User: The target is a bacterial alpha/beta fold hydrolase, possibly a single domain of it, and the binder is a 67-residue minibinder.

Target sequence: MTRIFLHGLDSSSKGRKAQYFHLNFAGMLTPDFTGDLENRLTRLREILPESGELIMVGSSFGGLMAAIYALEWPDRLNKLILLAPALNFPGFSAWQGRTSQVPTSLFIGRHDTVTPPGPVVAAAKAAFPTLTVSLLDDDHLLSRSFQQLDWPALLHI

Starting binder: MIKVKEIKFKEALKIYLHSYAAKVEIKPVEKDGEIYLDAKVNGRPLTPEEEKKAQEFIDKQEEINEQ

Structure prediction before any mutation:
Amino acid sequence: MTRIFLHGLDSSSKGRKAQYFHLNFAGMLTPDFTGDLENRLTRLREILPESGELIMVGSSFGGLMAAIYALEWPDRLNKLILLAPALNFPGFSAWQGRTSQVPTSLFIGRHDTVTPPGPVVAAAKAAFPTLTVSLLDDDHLLSRSFQQLDWPALLHI
Amino acid sequence: MIKVKEIKFKEALKIYLHSYAAKVEIKPVEKDGEIYLDAKVNGRPLTPEEEKKAQEFIDKQEEINEQ
């Protein structure tokens, strides 16, 4: 089982969410990503093993990366976890019309002004028919909720 | 420059520009009581076409956030 976290734009392997995963779950991958969307997707494809069980967590821009990867390889992921994913941005437009049956958990803040729940949830429902949505009393960073989520259960630990 | 109703739309603009740019720099500017975002992509100013498209995206983003 491989578990990986994809951070957002203004973050890194040293950011709050990445450090939480790194410190709490032995062996969970929290790599650094830089560059534009295509650069980051290229690095992601290079990091991941070609086979074996895979759970992917993506936040914001990392959520956009995770969603694209899941649609590019619709049978690859065992589970997709999206935290306020940037699905309302043009980088996702080319992937509209594709679907993956991967079990997907979406967490998004009711007060998120960067990735507003309406359009993001609509995009996720269209792409991932096996979807659970949690609309949280929170902002774009999921500042109140992130550490309250049952990560052992979500990550199948 | 990209006109915004509130500074909080800086993040949305940054995500938008990073779809095609490796480096994005955004500087808030107040001019005549209005808020603008002065953006550079990969060390250069936006072209007029890039600026037009970015402004259209921000206008839509603001519309969605107005309930």
């Amino acid at each position: 089982m491989t578990r990986i976290f994809l951070h957002g734009l203004d973050s890194s392997s040293k950011g709050r969410k990445a450090q939480y995963f790194h410190l709490n779950f032995a062996g969970m991958l929290t790599p650094d990503f830089t560059g534009d969307l295509e650069n980051r997707l290229t690095r992601l494809r290079e990091i991941l093993p070609e086979s074996g069980e895979l759970i992917m967590v993506g936040s914001s821009f990392g959520g956009l990366m995770a969603a694209i990867y899941a649609l590019e390889w619709p049978d690859r992921l065992n589970k997709l976890i999206l935290l306020a994913p940037a699905l309302n941005f043009p980088g996702f437009s080319a992937w509209q019309g594709r679907t993956s049956q991967v079990p997907t958990s979406l967490f998004i803040g009711r007060h998120d002004t960067v990735t507003p729940p309406g359009p993001v949830v609509a995009a996720a429902k269209a792409a991932f028919p096996t979807l659970t949505v949690s609309l949280l009393d929170d902002d774009h960073l999921l500042s109140r909720s992130f550490q309250q989520l049952d990560w052992p259960a979500l990550l199948h630990i | 420059m990209i006109k915004v109703k509130e500074i909080k739309f800086k993040e949305a603009l940054k995500i938008y520009l990073h779809s095609y740019a490796a480096k994005v720099e955004i500087k808030p500017v107040e001019k005549d009581g209005e808020i603008y975002l002065d953006a550079k992509v990969n060390g250069r100013p936006l072209t007029p076409e890039e600026e037009k498209k970015a402004q259209e995206f921000i206008d839509k983003q603001e519309e969605i956030n107005e309930q």

What is the site like?

Model: It combines nonpolar target residues, including Leu9, Phe61, Phe89, Pro90, Val114, Pro116 and Pro119, with polar ones such as Asp10, Asp36, Asn88 and Thr113. Many lie in loops, and the binder meets them with two helices and a loop of its own. All structures and outcomes here are computed, and none has been confirmed by experiment.

User: Take phenylalanine 9 to serine, in the binder's first helix, where the ring has no lasting contact with the target. Is this variant a worse binder than the starting design?

Model: No, it is predicted to bind far better, and it becomes the running best. Ser9 makes no consistent contact either, so the contacts do not explain the gain. Replacing a bulky nonpolar ring may help the binder fold or position its helix.

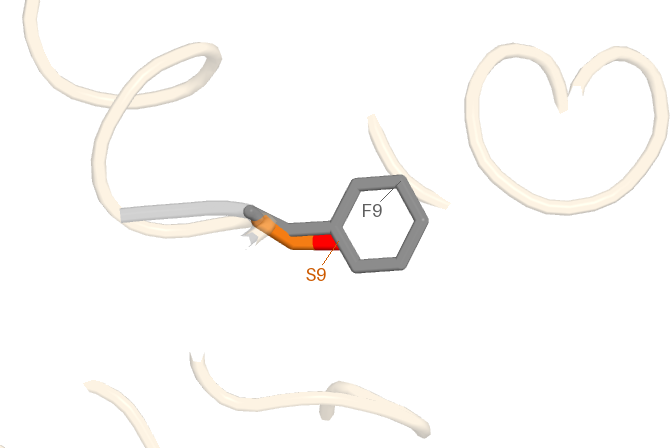
Phenylalanine 9 to serine, with the old side chain gray and the new one orange; target residues, blue in close-ups, are too distant to appear here. These views use one predicted model apiece and draw its polar contacts as dashes; the discussion ignores those that don't recur across predictions.

User: In the second helix, Asn65 rests against the target's Thr113 and hydrogen-bonds to its backbone. Classify asparagine 65 to methionine as affinity-enhancing, affinity-reducing or neutral.

Model: Affinity-reducing in the prediction, so Asn65 stays. Methionine still lies against Thr113, but the hydrogen bond is gone, which probably accounts for the loss.

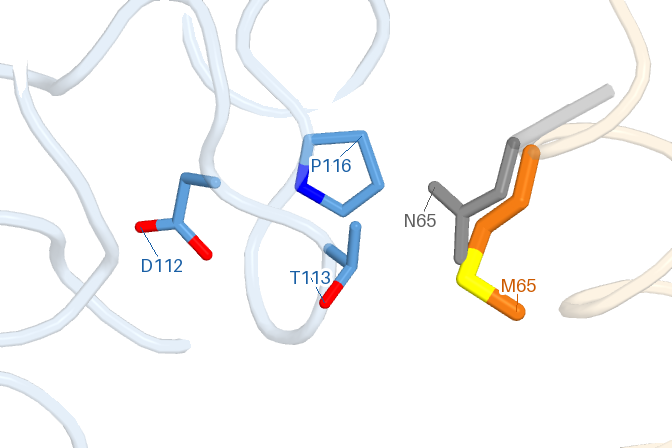
Asparagine 65 to methionine, with target Asp112, Thr113 and Pro116.

User: Lys8, in the first helix, only grazes the target's Thr113. Could lysine 8 to methionine weaken the interaction?

Model: Unlikely; modelled binding stays similar, and Lys8 is kept. Methionine settles against the target's Val114, but this nonpolar contact apparently adds little.

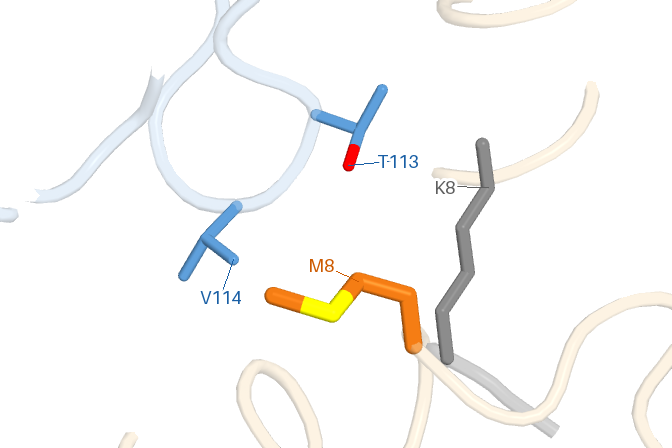
Lysine 8 to methionine, with target Thr113 and Val114.

User: Ala12, in the first helix, sits against the target's Phe89. Evaluate the effect of alanine 12 to phenylalanine on affinity.

Model: Predicted affinity falls sharply, and the substitution is dropped. The ring reaches the target's Phe89, Thr113 and Val114, and binder Phe57 gains contact with target Pro90. However, binder Tyr16 leaves Phe89, and binder Gln61 loses its hydrogen bonds to target Asn88 and the Thr113 backbone. The ring seems too large to fit without displacing its neighbours.

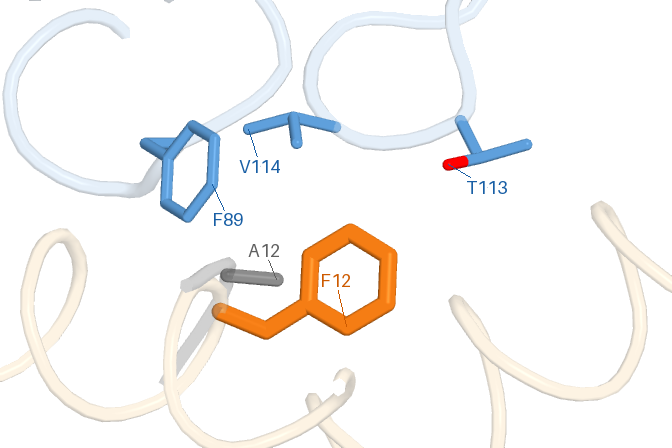
Alanine 12 to phenylalanine, with target Phe89, Thr113 and Val114.

User: Ala21, in the binder's loop, brushes the target's Asp36. Would the alanine 21 to isoleucine variant outcompete the running best?

Model: No, it is predicted to lose by a wide margin, so Ala21 remains. Isoleucine also just brushes Asp36, while binder Tyr20 gains contact with target Pro90. These contacts leave the loss unexplained, though a side chain that branches next to the backbone might strain the loop.

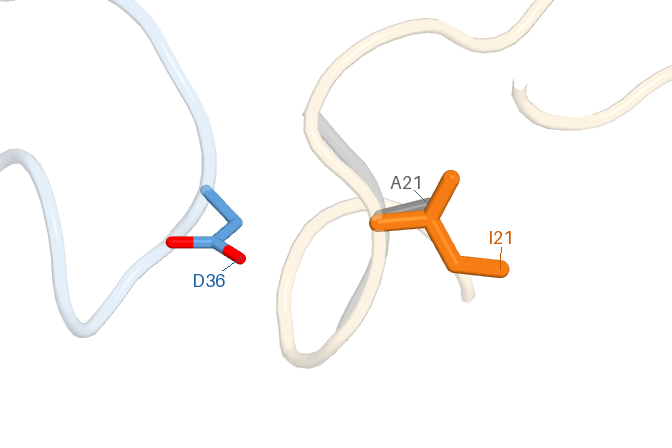
Alanine 21 to isoleucine, with target Asp36.

User: Gln61, in the second helix, hydrogen-bonds to the target's Asn88 and the backbone of Thr113 and Val114, and touches Pro116. Is the binder worse after glutamine 61 to methionine?

Model: No, it is expected to bind about the same, and Gln61 stays. Methionine gives up the hydrogen bonds and lies against Val114 and Pro116, so nonpolar contact may make up for them.

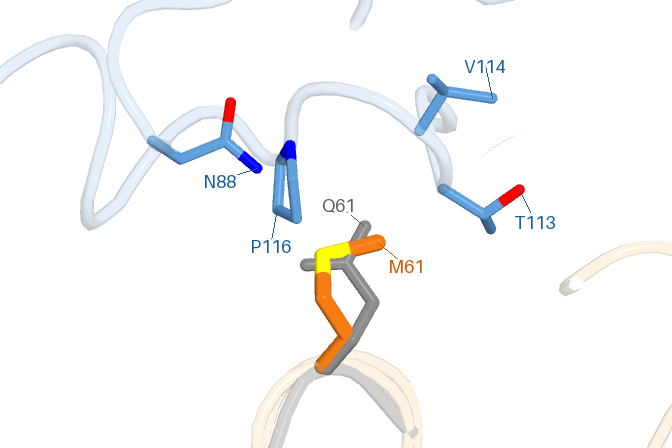
Glutamine 61 to methionine, with target Asn88, Thr113, Val114 and Pro116.

User: Ile64, in the second helix, rests on the target's Pro116 and Pro119. How would you classify isoleucine 64 to methionine?

Model: As affinity-reducing, by the prediction, so it is set aside. Methionine keeps only the Pro119 contact. A flexible, unbranched chain probably fits these proline rings less snugly than isoleucine does.

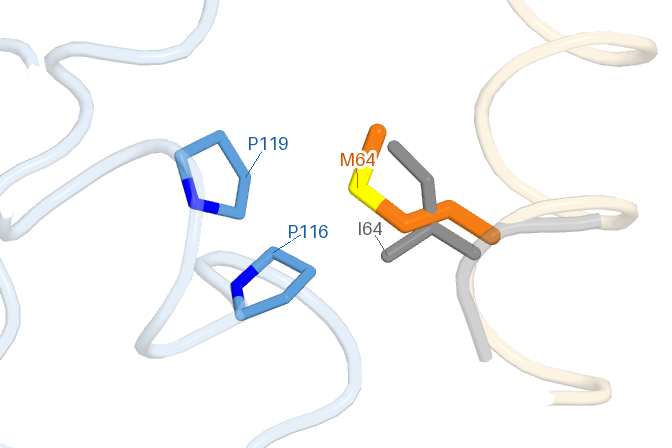
Isoleucine 64 to methionine, with target Pro116 and Pro119.

User: Could isoleucine 64 to asparagine, facing those same prolines, weaken the interaction?

Model: Yes, it is predicted to weaken it greatly, and Ile64 is retained. Asparagine hardly reaches Pro119, although binder Phe57 gains contact with target Pro90. A short polar amide is likely a poor partner for this nonpolar patch.

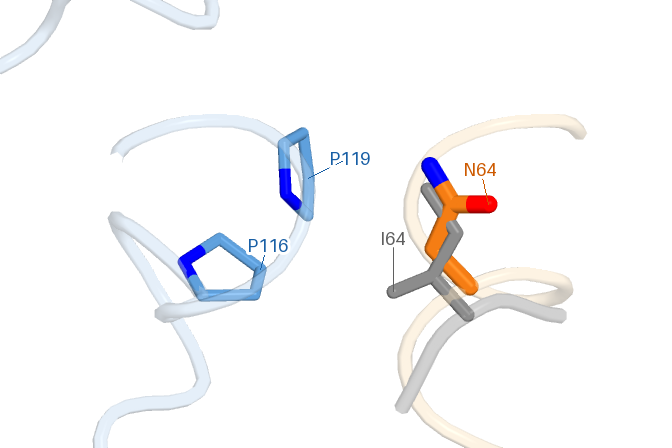
Isoleucine 64 to asparagine, with target Pro116 and Pro119.

User: Return to the binder's Ala12, against the target's Phe89. Evaluate alanine 12 to isoleucine.

Model: Computed affinity increases, and Ile12 joins Ser9 in the running best. Isoleucine touches both Phe89 and Val114 on the target, and binder Phe57 gains contact with target Pro90, although binder Gln61 loses its hydrogen bonds to the backbone of target Thr113 and Val114. A medium-sized side chain plausibly fills space that alanine leaves empty and phenylalanine overcrowds.

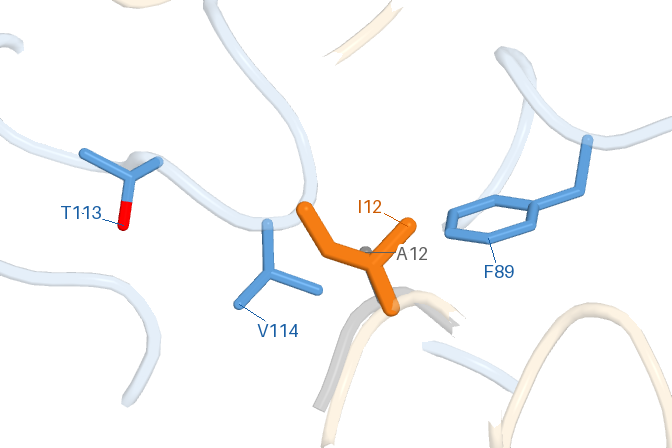
Alanine 12 to isoleucine, with target Phe89, Thr113 and Val114.

User: Ser19, in the first helix, makes only glancing contact with the target's Asp36, Leu37 and Gly91. Would the serine 19 to glutamine variant outcompete the running best?

Model: Yes, the prediction suggests it would, and Gln19 is carried forward. It hydrogen-bonds to the Gly91 backbone, and that longer polar reach probably explains the gain. Meanwhile, binder Ile64 loses contact with target Pro116, and binder Glu11 comes near the similarly charged target Asp10.

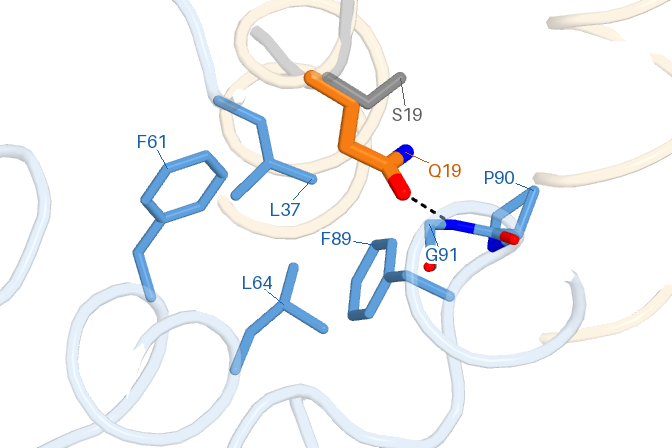
Serine 19 to glutamine, with target residues including Leu37, Phe89, Pro90 and Gly91.

User: Lys14, in the first helix, lies against the target's Asp10 and forms a salt bridge with it. Is the binder worse after lysine 14 to isoleucine?

Model: No, modelled binding is about the same, and Lys14 stays. Isoleucine loses the salt bridge and just skims the target's Leu9. The charge pair may contribute little overall, as often happens when water competes for the charges.

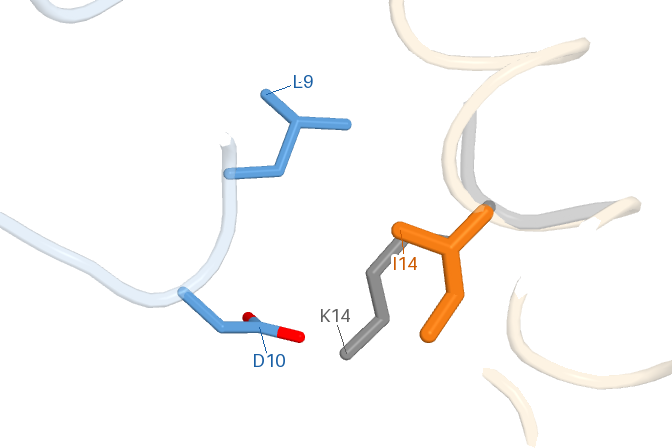
Lysine 14 to isoleucine, with target Leu9 and Asp10.

User: Ala22, in the binder's loop, sits on the target's Gly35. Classify alanine 22 to methionine.

Model: It is predicted to be affinity-reducing, so Ala22 is kept. Methionine touches target Gly35 and Asp36, and binder Ile64 regains target Pro116. Despite the added contact, a long nonpolar chain may crowd this target loop or shield its aspartate from water.

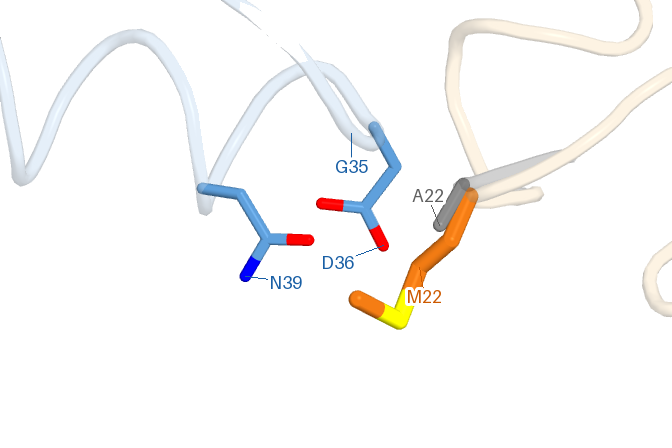
Alanine 22 to methionine, with target Gly35, Asp36 and Asn39.

User: Tyr20, at the end of the first helix, lightly touches the target's Asp36 and Pro90. Could tyrosine 20 to histidine weaken the interaction?

Model: Unlikely; it is expected to stay similar, and Tyr20 remains. Histidine keeps only a faint contact with Asp36, suggesting that neither ring does much at the interface.

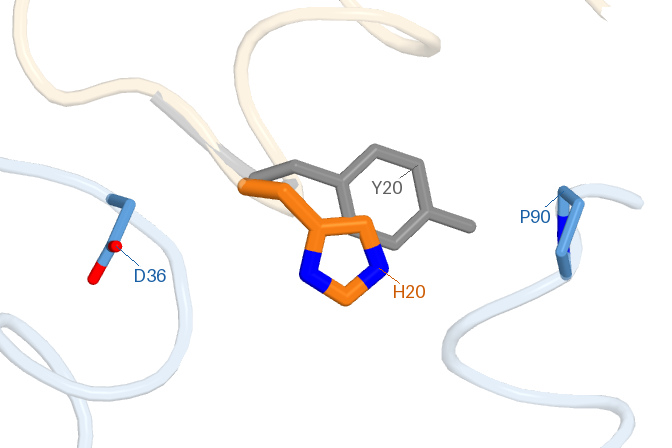
Tyrosine 20 to histidine, with target Asp36 and Pro90.

User: Glu11, in the first helix, leans on the target's Val114 and lies near its negatively charged Asp10. Evaluate glutamate 11 to aspartate.

Model: There is no discernible effect on predicted affinity, so Glu11 stays. The shorter aspartate is no longer close to Asp10 but scarcely reaches Val114. Reduced repulsion and reduced contact may cancel.

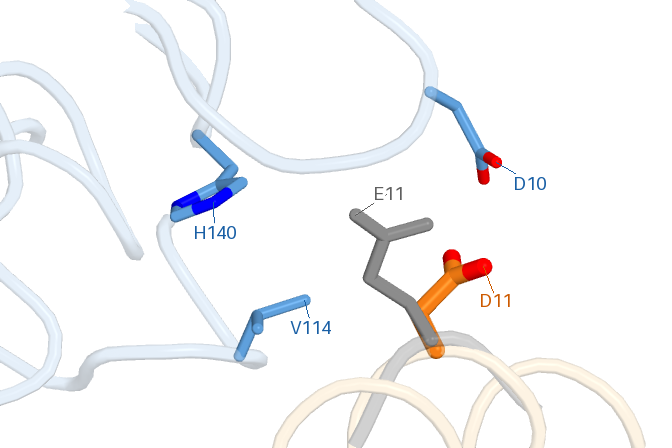
Glutamate 11 to aspartate, with target Asp10, Val114 and His140.

User: The binder's Ala21 now grazes the target's Gly35 and Asp36. Would the alanine 21 to phenylalanine variant outcompete the running best?

Model: Plausibly not; they look evenly matched in the prediction, and Ala21 is kept. The ring only skims Asp36. Size alone therefore seems not to explain the isoleucine result here. Branching remains a possibility, though the two substitutions are made in different backgrounds.

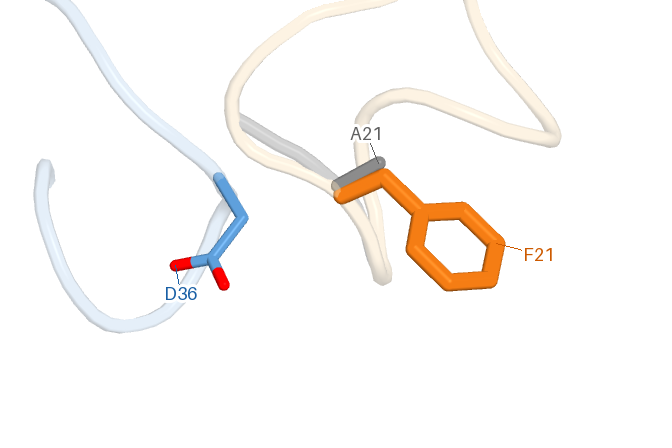
Alanine 21 to phenylalanine, with target Asp36.

User: The binder's Ile12 contacts the target's Phe89 and Val114. Is the binder worse after isoleucine 12 to valine?

Model: No, computed binding is about the same, and Ile12 stays. Valine keeps both contacts, while binder Ile64 regains target Pro116 and binder Glu11 is no longer near target Asp10. Either compact, branched side chain appears to suit this space.

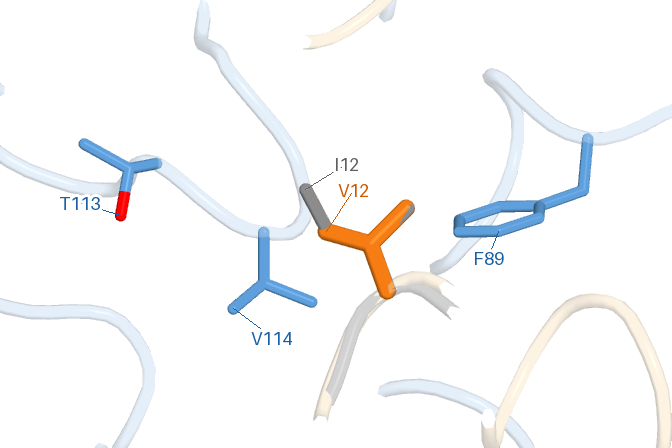
Isoleucine 12 to valine, with target Phe89, Thr113 and Val114.

User: Which design comes out best overall?

Model: The one combining phenylalanine 9 to serine, alanine 12 to isoleucine and serine 19 to glutamine. It is predicted to bind far better than the start, and its interface is modelled with confidence.

Final binder: MIKVKEIKSKEILKIYLHQYAAKVEIKPVEKDGEIYLDAKVNGRPLTPEEEKKAQEFIDKQEEINEQ

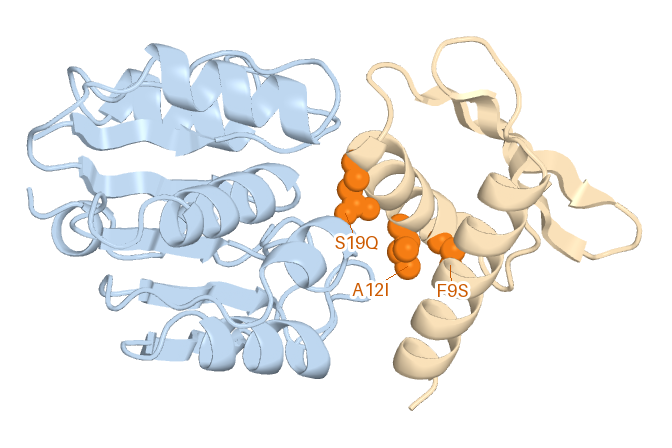
The whole final complex, with the target pale blue, the binder pale orange and the side chains that differ from the start as orange spheres.

User: What does this target want from a binder?

Model: The predictions favor a largely nonpolar centre. Binder Ile12, Ile15, Tyr16 and Phe57 gather around target Phe89, while Ile15 and His18 cover target Leu9 and Phe61, and His18 forms a backbone hydrogen bond with target Leu37. Of these binder positions, only 12 is varied, and it does best with isoleucine or valine.

Around that centre, they favor binder Gln19 and Asn65 for hydrogen bonds to the target's backbone, Ile64 against target Pro119, and the small Ala22 against target Gly35. Away from the interface, serine is strongly preferred to phenylalanine at binder position 9. Positions 8, 11, 14, 20 and 61 each tolerate the one substitution tried.

The predictions argue against phenylalanine at 12, isoleucine at 21, asparagine at 64, and methionine at 22, 64 or 65. They favor side chains that match the local space and polarity over those that simply touch more of the target.